Shaping a minibinder against a probable oxidoreductase

A surface built largely from loops poses an awkward chemical problem. Its nonpolar side chains favor burial, but the backbone groups between them give up hydrogen bonds to water when they are covered. The site on this target, a probable oxidoreductase, presented such a mixture, with methionines, prolines and aromatic rings among polar and charged groups on loops and stretches of helix.

The target sequence was: MSLVTTEFGFTSTADDVLADVDLSGRRAVVTGATSGIGVETARALAAAGAEVVLGVRRLAGLDVAAQIAESTGNRAVSAEVLDVADLGSVTEFASRVGVEPVHILINNAGIMALPELVRTGQGREMHFATNYLGHFALTVGLHGALKAAGGARVVSVSSSAHLMSPVVFDDLDYRFRPYDPWTAYGQSKTASVLLAVGITQRWRNDGIVSNALNPGAIATGLQKHTGGLRTPVDRRKTVEQGAATSALLAASPLVDGIGGHYFEDCNESTVVAQRNDDFRGVASYALDPVNASRLWDIAMALANPIERAVRRD

The starting design was a helical minibinder of 70 residues: MSFKKYFEILQAVGGDAQKGLQLFANAYPDKLDEIRAYLETAETITEEDREFGLRYVSKMEKIEAEKRKQ

The two are predicted to dock like this:
């Protein structure tokens, strides 16, 4: 089975990818869309004609929604309160948003490599809770809306940091092993890839597929001529380029019917046998259907999203 | 973990330099000198990120100095 490849690549923008795509009549939900690639992903989907709901922790997302509506000429952009680290917030958001079909869900919100171990009030390690479990609960809470769309896509924004750790199933919360910010972050991003595998395994017959991506390194300013680590500086993307793979997975006919894969630079990644200095490729443990099934069952128990819809903690 | 090691991995995985610096400084206010020393000598960061980082470290140093007065 050959890899899925496209005409797009490292330098392609979200607008390049969506140039011939009409999303009129489609509805998208984008989490964490207050800055960076999340805002650009939402903007590009709106520019292509989608109704877009921004899931944001703070009402500052209302300004972002208005800016997107103005710049694209698409008035169907709104913001709703969502804190993916708070399962009660996730349940309430899913109840409000899930009354209409959802064609595109972009699980984009996340936190990066906290230097110290932080746990939620329920004792969950914070990256796992925020980057994975909250999005798992949101996705399950929106299952009816995704199915009702008659062809839906769920996009998991992962990272090359997934190469730093598999899911360590017997110690998700760092109760036995020393905390390391990068393996904790990496575990959560591996879980984000496994979410895409799990969704596709369980919901393909409901018309729902899911893929994960690494958006790449986004330039935060002028970095002249020297790389930071051993990787070349020219591997940095603009925000517009960083959103391209999310846009591709969300809406491109080039990936119609594709699910359970990991993409970078608008193309399916090769499986690697080790982490290389360029941090490219995908680990087999992130694509393993047995790992995806195991993680799903654990997440159902931890999130309990059906019961949370009828009560509050 | 040293700031240098944390920050080099952050750059390798394409992380947000300014956010990562804020996270580390907030978590380890006792390592502000280490962060400053890195920012003053590192050739792997943009001048924008260096200036942001030095401003943020200075802000944190003032906060820590005010805590000692109380």
């Amino acid at each position: 089975m050959s890899l899925v490849t496209t005409e797009f690549g490292f330098t392609s923008t979200a607008d390049d990818v969506l140039a011939d795509v009409d999303l009129s009549g489609r509805r998208a939900v984008v989490t964490g869309a207050t800055s960076g690639i999340g805002v650009e992903t939402a903007r590009a989907l709106a520019a292509a004609g989608a109704e877009v709901v921004l899931g944001v922790r703070r009402l500052a997302g209302l300004d972002v929604a208005a800016q997107i509506a103005e710049s694209t000429g698409n008035r169907a952009v709104s913001a709703e309160v969502l804190d993916v680290a708070d399962l009660g917030s996730v349940t309430e958001f899913a109840s409000r948003v899930g009354v209409e079909p959802v064609h595109i869900l972009i699980n984009n919100a996340g936190i990066m490599a906290l230097p110290e171990l932080v746990r939620t009030g329920q004792g969950r390690e914070m990256h796992f809770a925020t980057n994975y479990l909250g999005h798992f609960a949101l996705t399950v809470g929106l299952h009816g809306a995704l199915k009702a769309a008659g062809g839906a896509r769920v996009v998991s924004v992962s990272s090359s940091a997934h190469l730093m750790s598999p899911v360590v199933f017997d110690d998700l919360d760092y109760r036995f092993r020393p905390y390391d910010p990068w393996t904790a972050y990496g575990q959560s991003k591996t879980a984000s890839v496994l979410l895409a595998v799990g969704i596709t395994q369980r919901w393909r017959n409901d018309g729902i597929v899911s893929n994960a991506l690494n958006p790449g390194a986004i330039a935060t300013g002028l970095q002249k001529h020297t790389g930071g680590l051993r990787t070349p500086v020219d591997r940095r993307k603009t925000v517009e380029q960083g959103a391209a793979t999310s846009a591709l997975l969300a809406a491109s006919p080039l990936v119609d019917g594709i699910g359970g894969h990991y993409f970078e630079d608008c193309n399916e990644s090769t499986v690697v046998a080790q982490r290389n200095d360029d941090f490219r490729g995908v680990a087999s443990y992130a694509l393993d259907p047995v790992n995806a099934s195991r993680l799903w069952d654990i997440a159902m128990a931890l999130a309990n999203p059906i019961e949370r819809a009828v009560r509050r903690d | 973990m040293s700031f240098k090691k944390y920050f080099e991995i952050l750059q390798a995985v394409g992380g947000d330099a300014q956010k990562g610096l804020q996270l580390f400084a907030n978590a380890y206010p006792d390592k502000l000198d280490e962060i400053r020393a890195y920012l003053e000598t590192a050739e792997t960061i943009t001048e924008e990120d260096r200036e942001f980082g030095l401003r943020y470290v200075s802000k944190m140093e003032k906060i820590e100095a005010e805590k000692r007065k109380q």

All structures and outcomes were computed rather than measured, with each effect judged by comparing how the predicted interfaces scored.

In the starting model, the binder's first helix laid Y6, I9, L10 and V13 around target W182, while binder A12 and V13 met target F279. Binder L23, F24 and A27 in the second helix, with Y28 just beyond it, gathered around target P115. Each variant was made from the best design so far and compared with it.

The first variant, Y6W in the first helix, scored below the starting design. The tyrosine had donated a hydrogen bond to the backbone of target A113 and rested against target A113, P115, P181 and W182, while its own backbone bonded to W182. With tryptophan, the binder could not be placed reliably. The larger ring probably could not reproduce the tyrosine's fit and bonding geometry.

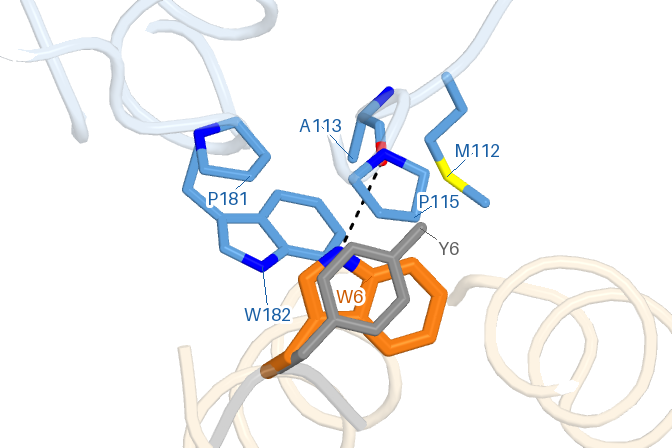
Y6W is shown with the old side chain in gray, the new one in orange, and target M112, A113, P115, P181 and W182 in blue. Throughout, dashed lines are the polar contacts of just the one model drawn; some don't hold up in repeat predictions, and the text doesn't count them.

G14Y, in the loop after the first helix, was predicted to diminish binding greatly. The glycine had only grazed target G216, A217 and I218, and the variant had no dependable bound arrangement. There may have been no room for a ring, or the turn may have needed backbone angles that glycine adopts most easily.

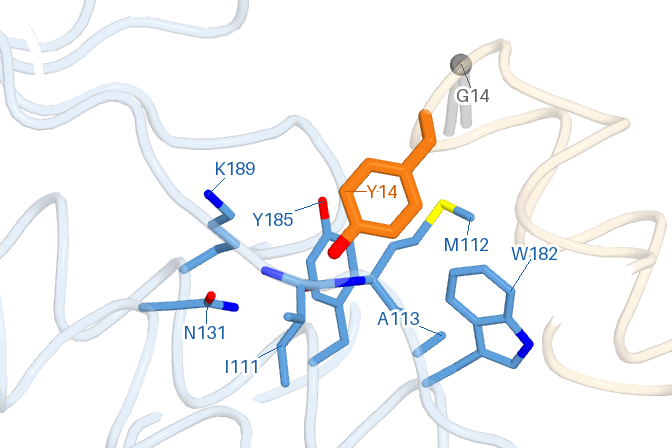
G14Y is laid onto the earlier design's pose, near target M112, A113, N131, W182, Y185 and K189.

D49W, in the fourth helix, scored about level with the starting design. The aspartate had brushed target T220, whereas the tryptophan lay against target G228 and the binder shifted. Binder T44 and T46 gained backbone-to-backbone hydrogen bonds with target R230 and G228, respectively, and T46 also leaned on G228. These additions brought no net benefit, for reasons the contacts did not reveal, and the mutation was not kept.

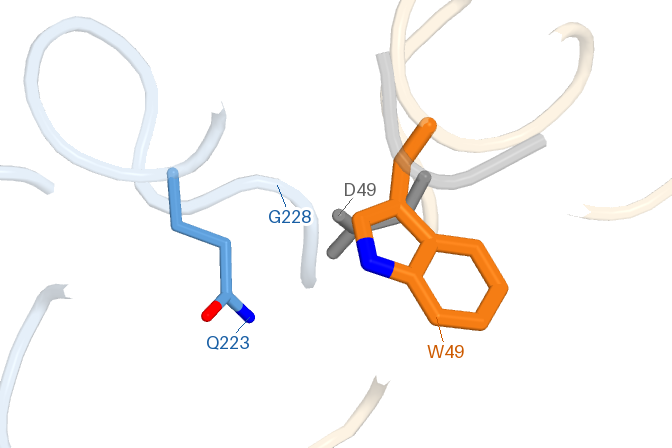
D49W is shown near target Q223 and G228, with the old binder laid onto the new pose.

At the neighboring position, E48R made no appreciable difference in silico and was also left behind. The glutamate had skimmed target T220, G221 and L222, and the arginine stayed just as loosely beside T220 and G221. Tolerance of a full reversal suggested that charge mattered little here.

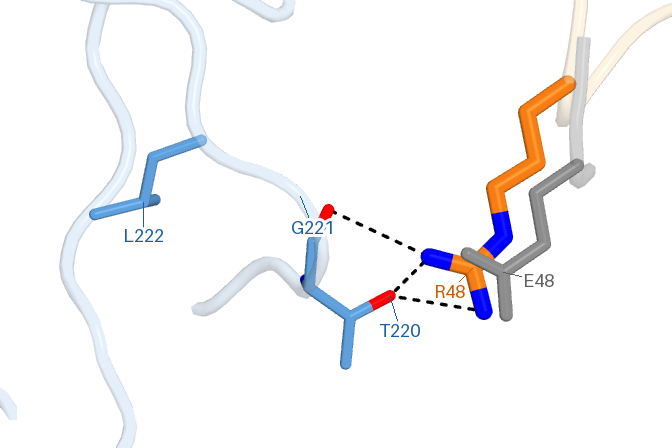
E48R is shown beside target T220, G221 and L222.

L10E, in the first helix, underperformed the starting design in silico. The leucine had nestled against target M112 and W182, and with glutamate the binder's placement became uncertain. Burying a carboxylate against methionine and tryptophan would cost it its water with little in return, a likely reason for the decline.

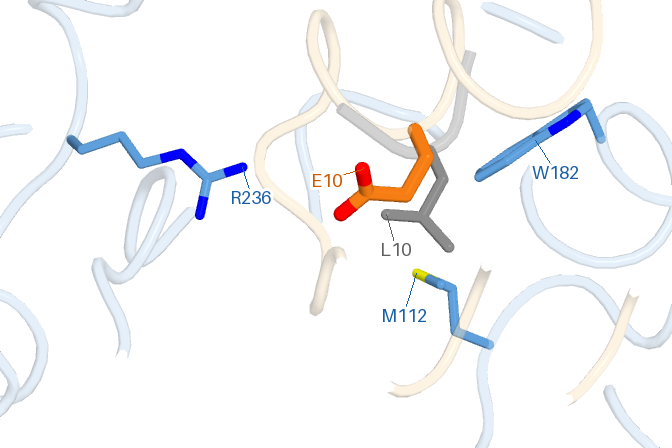
L10E is shown with target M112, W182 and R236.

A27L, in the second helix, scored far below the starting design. The alanine's methyl group had sat against target P115 and E116, and the leucine variant yielded no trustworthy complex. The helix probably approached this loop too closely to accept a bigger side chain comfortably.

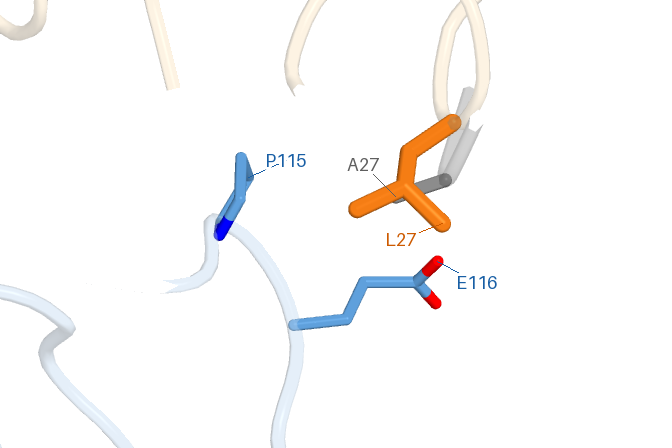
A27L is shown next to target P115 and E116.

A27P, at the same position, was predicted to diminish binding sharply. The alanine's fit against target P115 and E116 again gave way to an unreliable model. Proline is compact, but it is still bulkier than alanine and lacks the amide hydrogen that a helix uses, so it may also have distorted the binder's backbone.

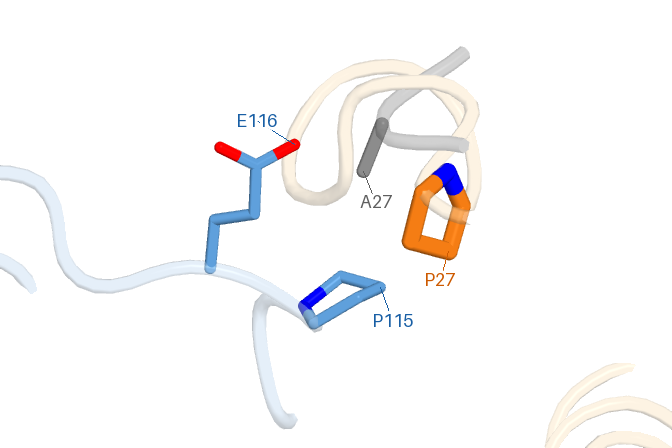
A27P is laid onto the earlier design's pose beside target P115 and E116.

Y6F underperformed the starting design by a wide margin in silico. The mutation removed only the hydroxyl that had bonded to the backbone of target A113, yet no convincing binding mode remained. Since phenylalanine retains the ring, this comparison pointed to the hydroxyl as an important anchor.

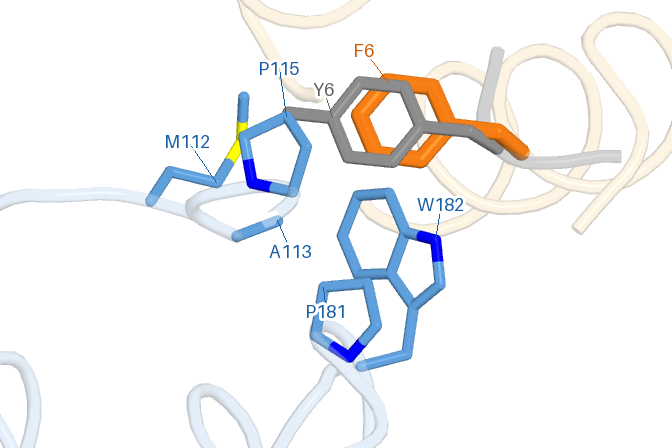
Y6F is shown among target M112, A113, P115, P181 and W182.

A27I scored below the starting design. Isoleucine kept the alanine's contacts with target P115 and E116, and binder D16 newly reached target M112. However, binder Y6 lost its backbone hydrogen bond to target W182, and binder Y28 no longer rested on target E116. The extra bulk seemed to be accommodated at the expense of other positions. The penalty was milder than for leucine or proline, but alanine remained preferred.

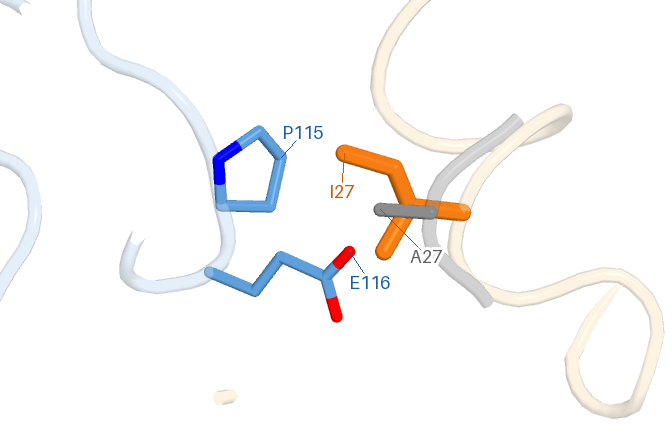
A27I is shown facing target P115 and E116.

I9K, in the first helix, was predicted to diminish binding. The isoleucine had spanned target M164 and W182, while the lysine met only W182. That tryptophan also lost its contact with binder M1 and its hydrogen bond with the backbone of binder Y6. A flexible, charged chain was apparently a poor substitute for a branched hydrocarbon on this nonpolar patch.

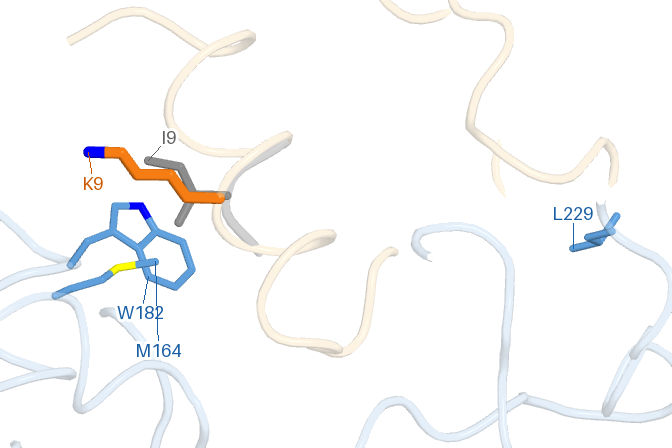
I9K is shown with target M164, W182 and L229.

E48Y, in the fourth helix, outperformed the starting design in silico and became the best design so far. Where the glutamate had made only glancing contact, the tyrosine settled against target T220 and G221. A flat ring can cover the exposed backbone around a glycine, which may explain why tyrosine helped where arginine had changed little.

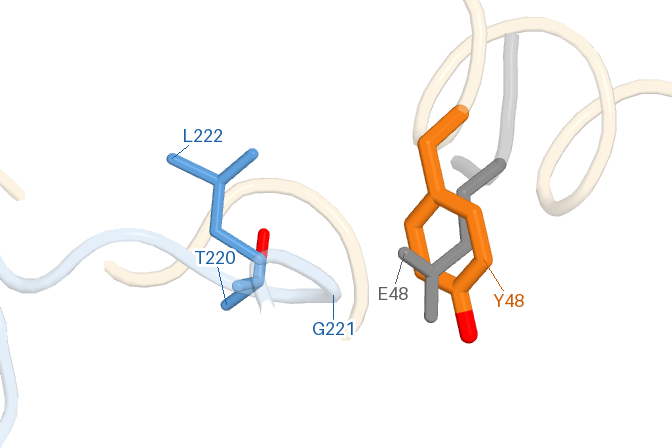
E48Y is shown beside target T220, G221 and L222.

Y6V, made on the E48Y design, scored far below it. Valine could supply neither the tyrosine's hydrogen bond to target A113 nor its broad surface against target P115, P181 and W182, and the binder's position was left in doubt. Together with the tryptophan and phenylalanine variants, this suggested a need for tyrosine's particular pairing of ring and hydroxyl.

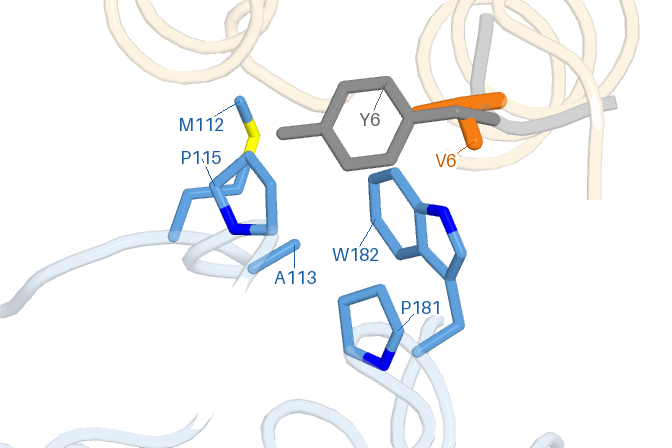
Y6V is laid onto the earlier design's pose among target M112, A113, P115, P181 and W182.

A27L, this time in the presence of E48Y, was predicted to diminish binding severely. As before, replacing the alanine that lay against target P115 and E116 left no credible complex. The gain in the fourth helix evidently could not offset the presumed crowding in the second.

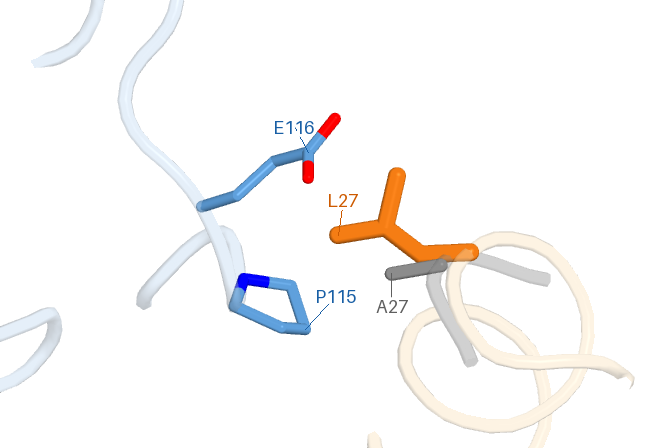
A27L is shown with target P115 and E116.

G20L, in the second helix, scored far below the best design so far. The glycine had been only just within reach of target M112, and the leucine variant could not be positioned with any certainty. As at binder G14, sparse contact did not necessarily mean spare room, since the absence of a side chain may have been what let the helix come close.

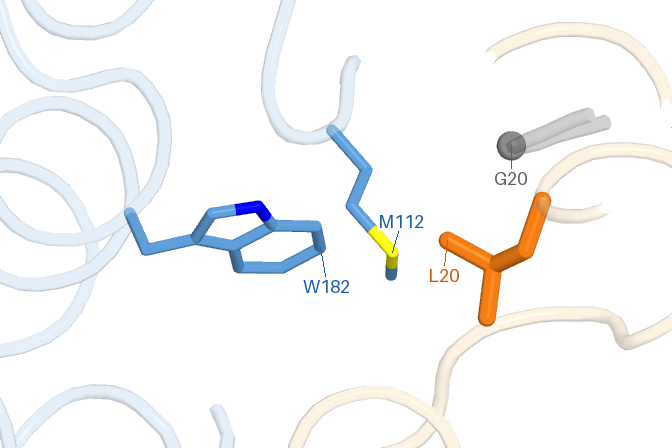
G20L is shown near target M112 and W182.

K19E, one residue earlier, was predicted to boost binding, making E48Y/K19E the best design so far. The lysine had made no consistent contact with the target, whereas the glutamate lay against target M112. No salt bridge appeared, so the benefit may have come from its methylene groups meeting the methionine. Unlike a glutamate at binder position 10, it could perhaps do so with its charge still in water.

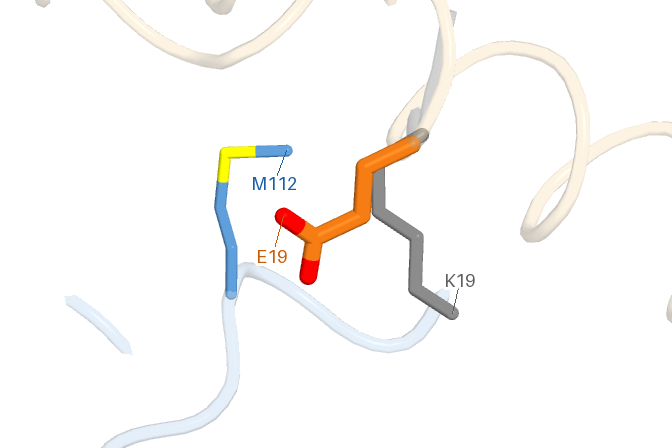
K19E is shown beside target M112.

A12K, in the first helix, underperformed the best design so far in silico and was dropped. Both alanine and lysine touched target F279, so the contacts alone did not explain the loss. One possibility was the cost of holding a long, charged side chain against a nonpolar surface.

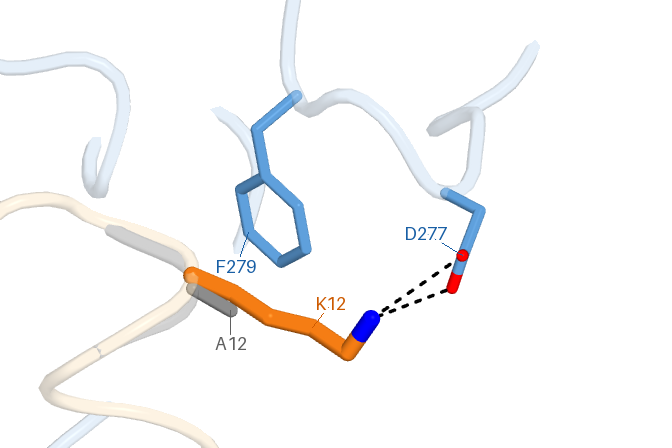
A12K is shown with target D277 and F279.

F24W, in the second helix, scored above the best design so far and was kept. Tryptophan rested on target P115 as phenylalanine had, while binder Y6 lost its contact with that proline. The contacts gave no clear reason for the gain, although proline rings often stack favorably on the broad, electron-rich face of an indole.

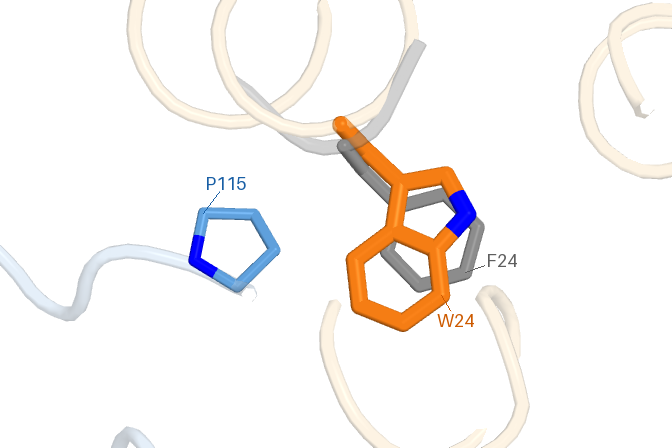
F24W is shown next to target P115.

The best design overall was K19E/F24W/E48Y, which scored far above the start and had a confidently predicted interface. Its sequence was: MSFKKYFEILQAVGGDAQEGLQLWANAYPDKLDEIRAYLETAETITEYDREFGLRYVSKMEKIEAEKRKQ

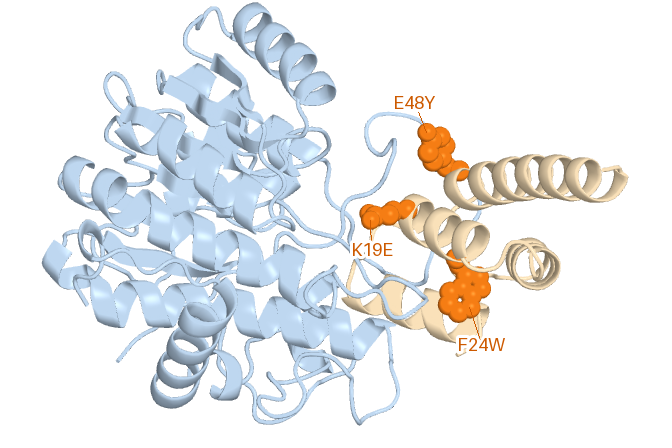
The whole final complex is shown with the target in pale blue, the binder in pale orange, and the K19E/F24W/E48Y side chains as orange spheres.

The predictions favored a binder that surrounded target W182 with nonpolar side chains and paired up with the nearby loop backbone. Binder Y6 did both, and none of its tested replacements matched it. Binder I9 and L10 supplied hydrocarbon surface for target W182, M164 and M112, and alanine was preferred to lysine at binder position 12, against target F279. In the final model, binder M1 touched target P181 and W182, the backbone of binder V13 bonded to target S160, and binder Y28 bonded to target E116 and the backbone of P115, although these binder positions were never varied.

Around that core, the predictions favored tryptophan at binder position 24 against target P115, glutamate at 19 beside target M112, and tyrosine at 48 against target T220. They disfavored the charged residues tried at binder positions 9, 10 and 12, and every enlargement tried at binder G14, G20 and A27. The favored design therefore kept its tyrosine anchor, its nonpolar face and its small residues, and added aromatic surface over the target's loops.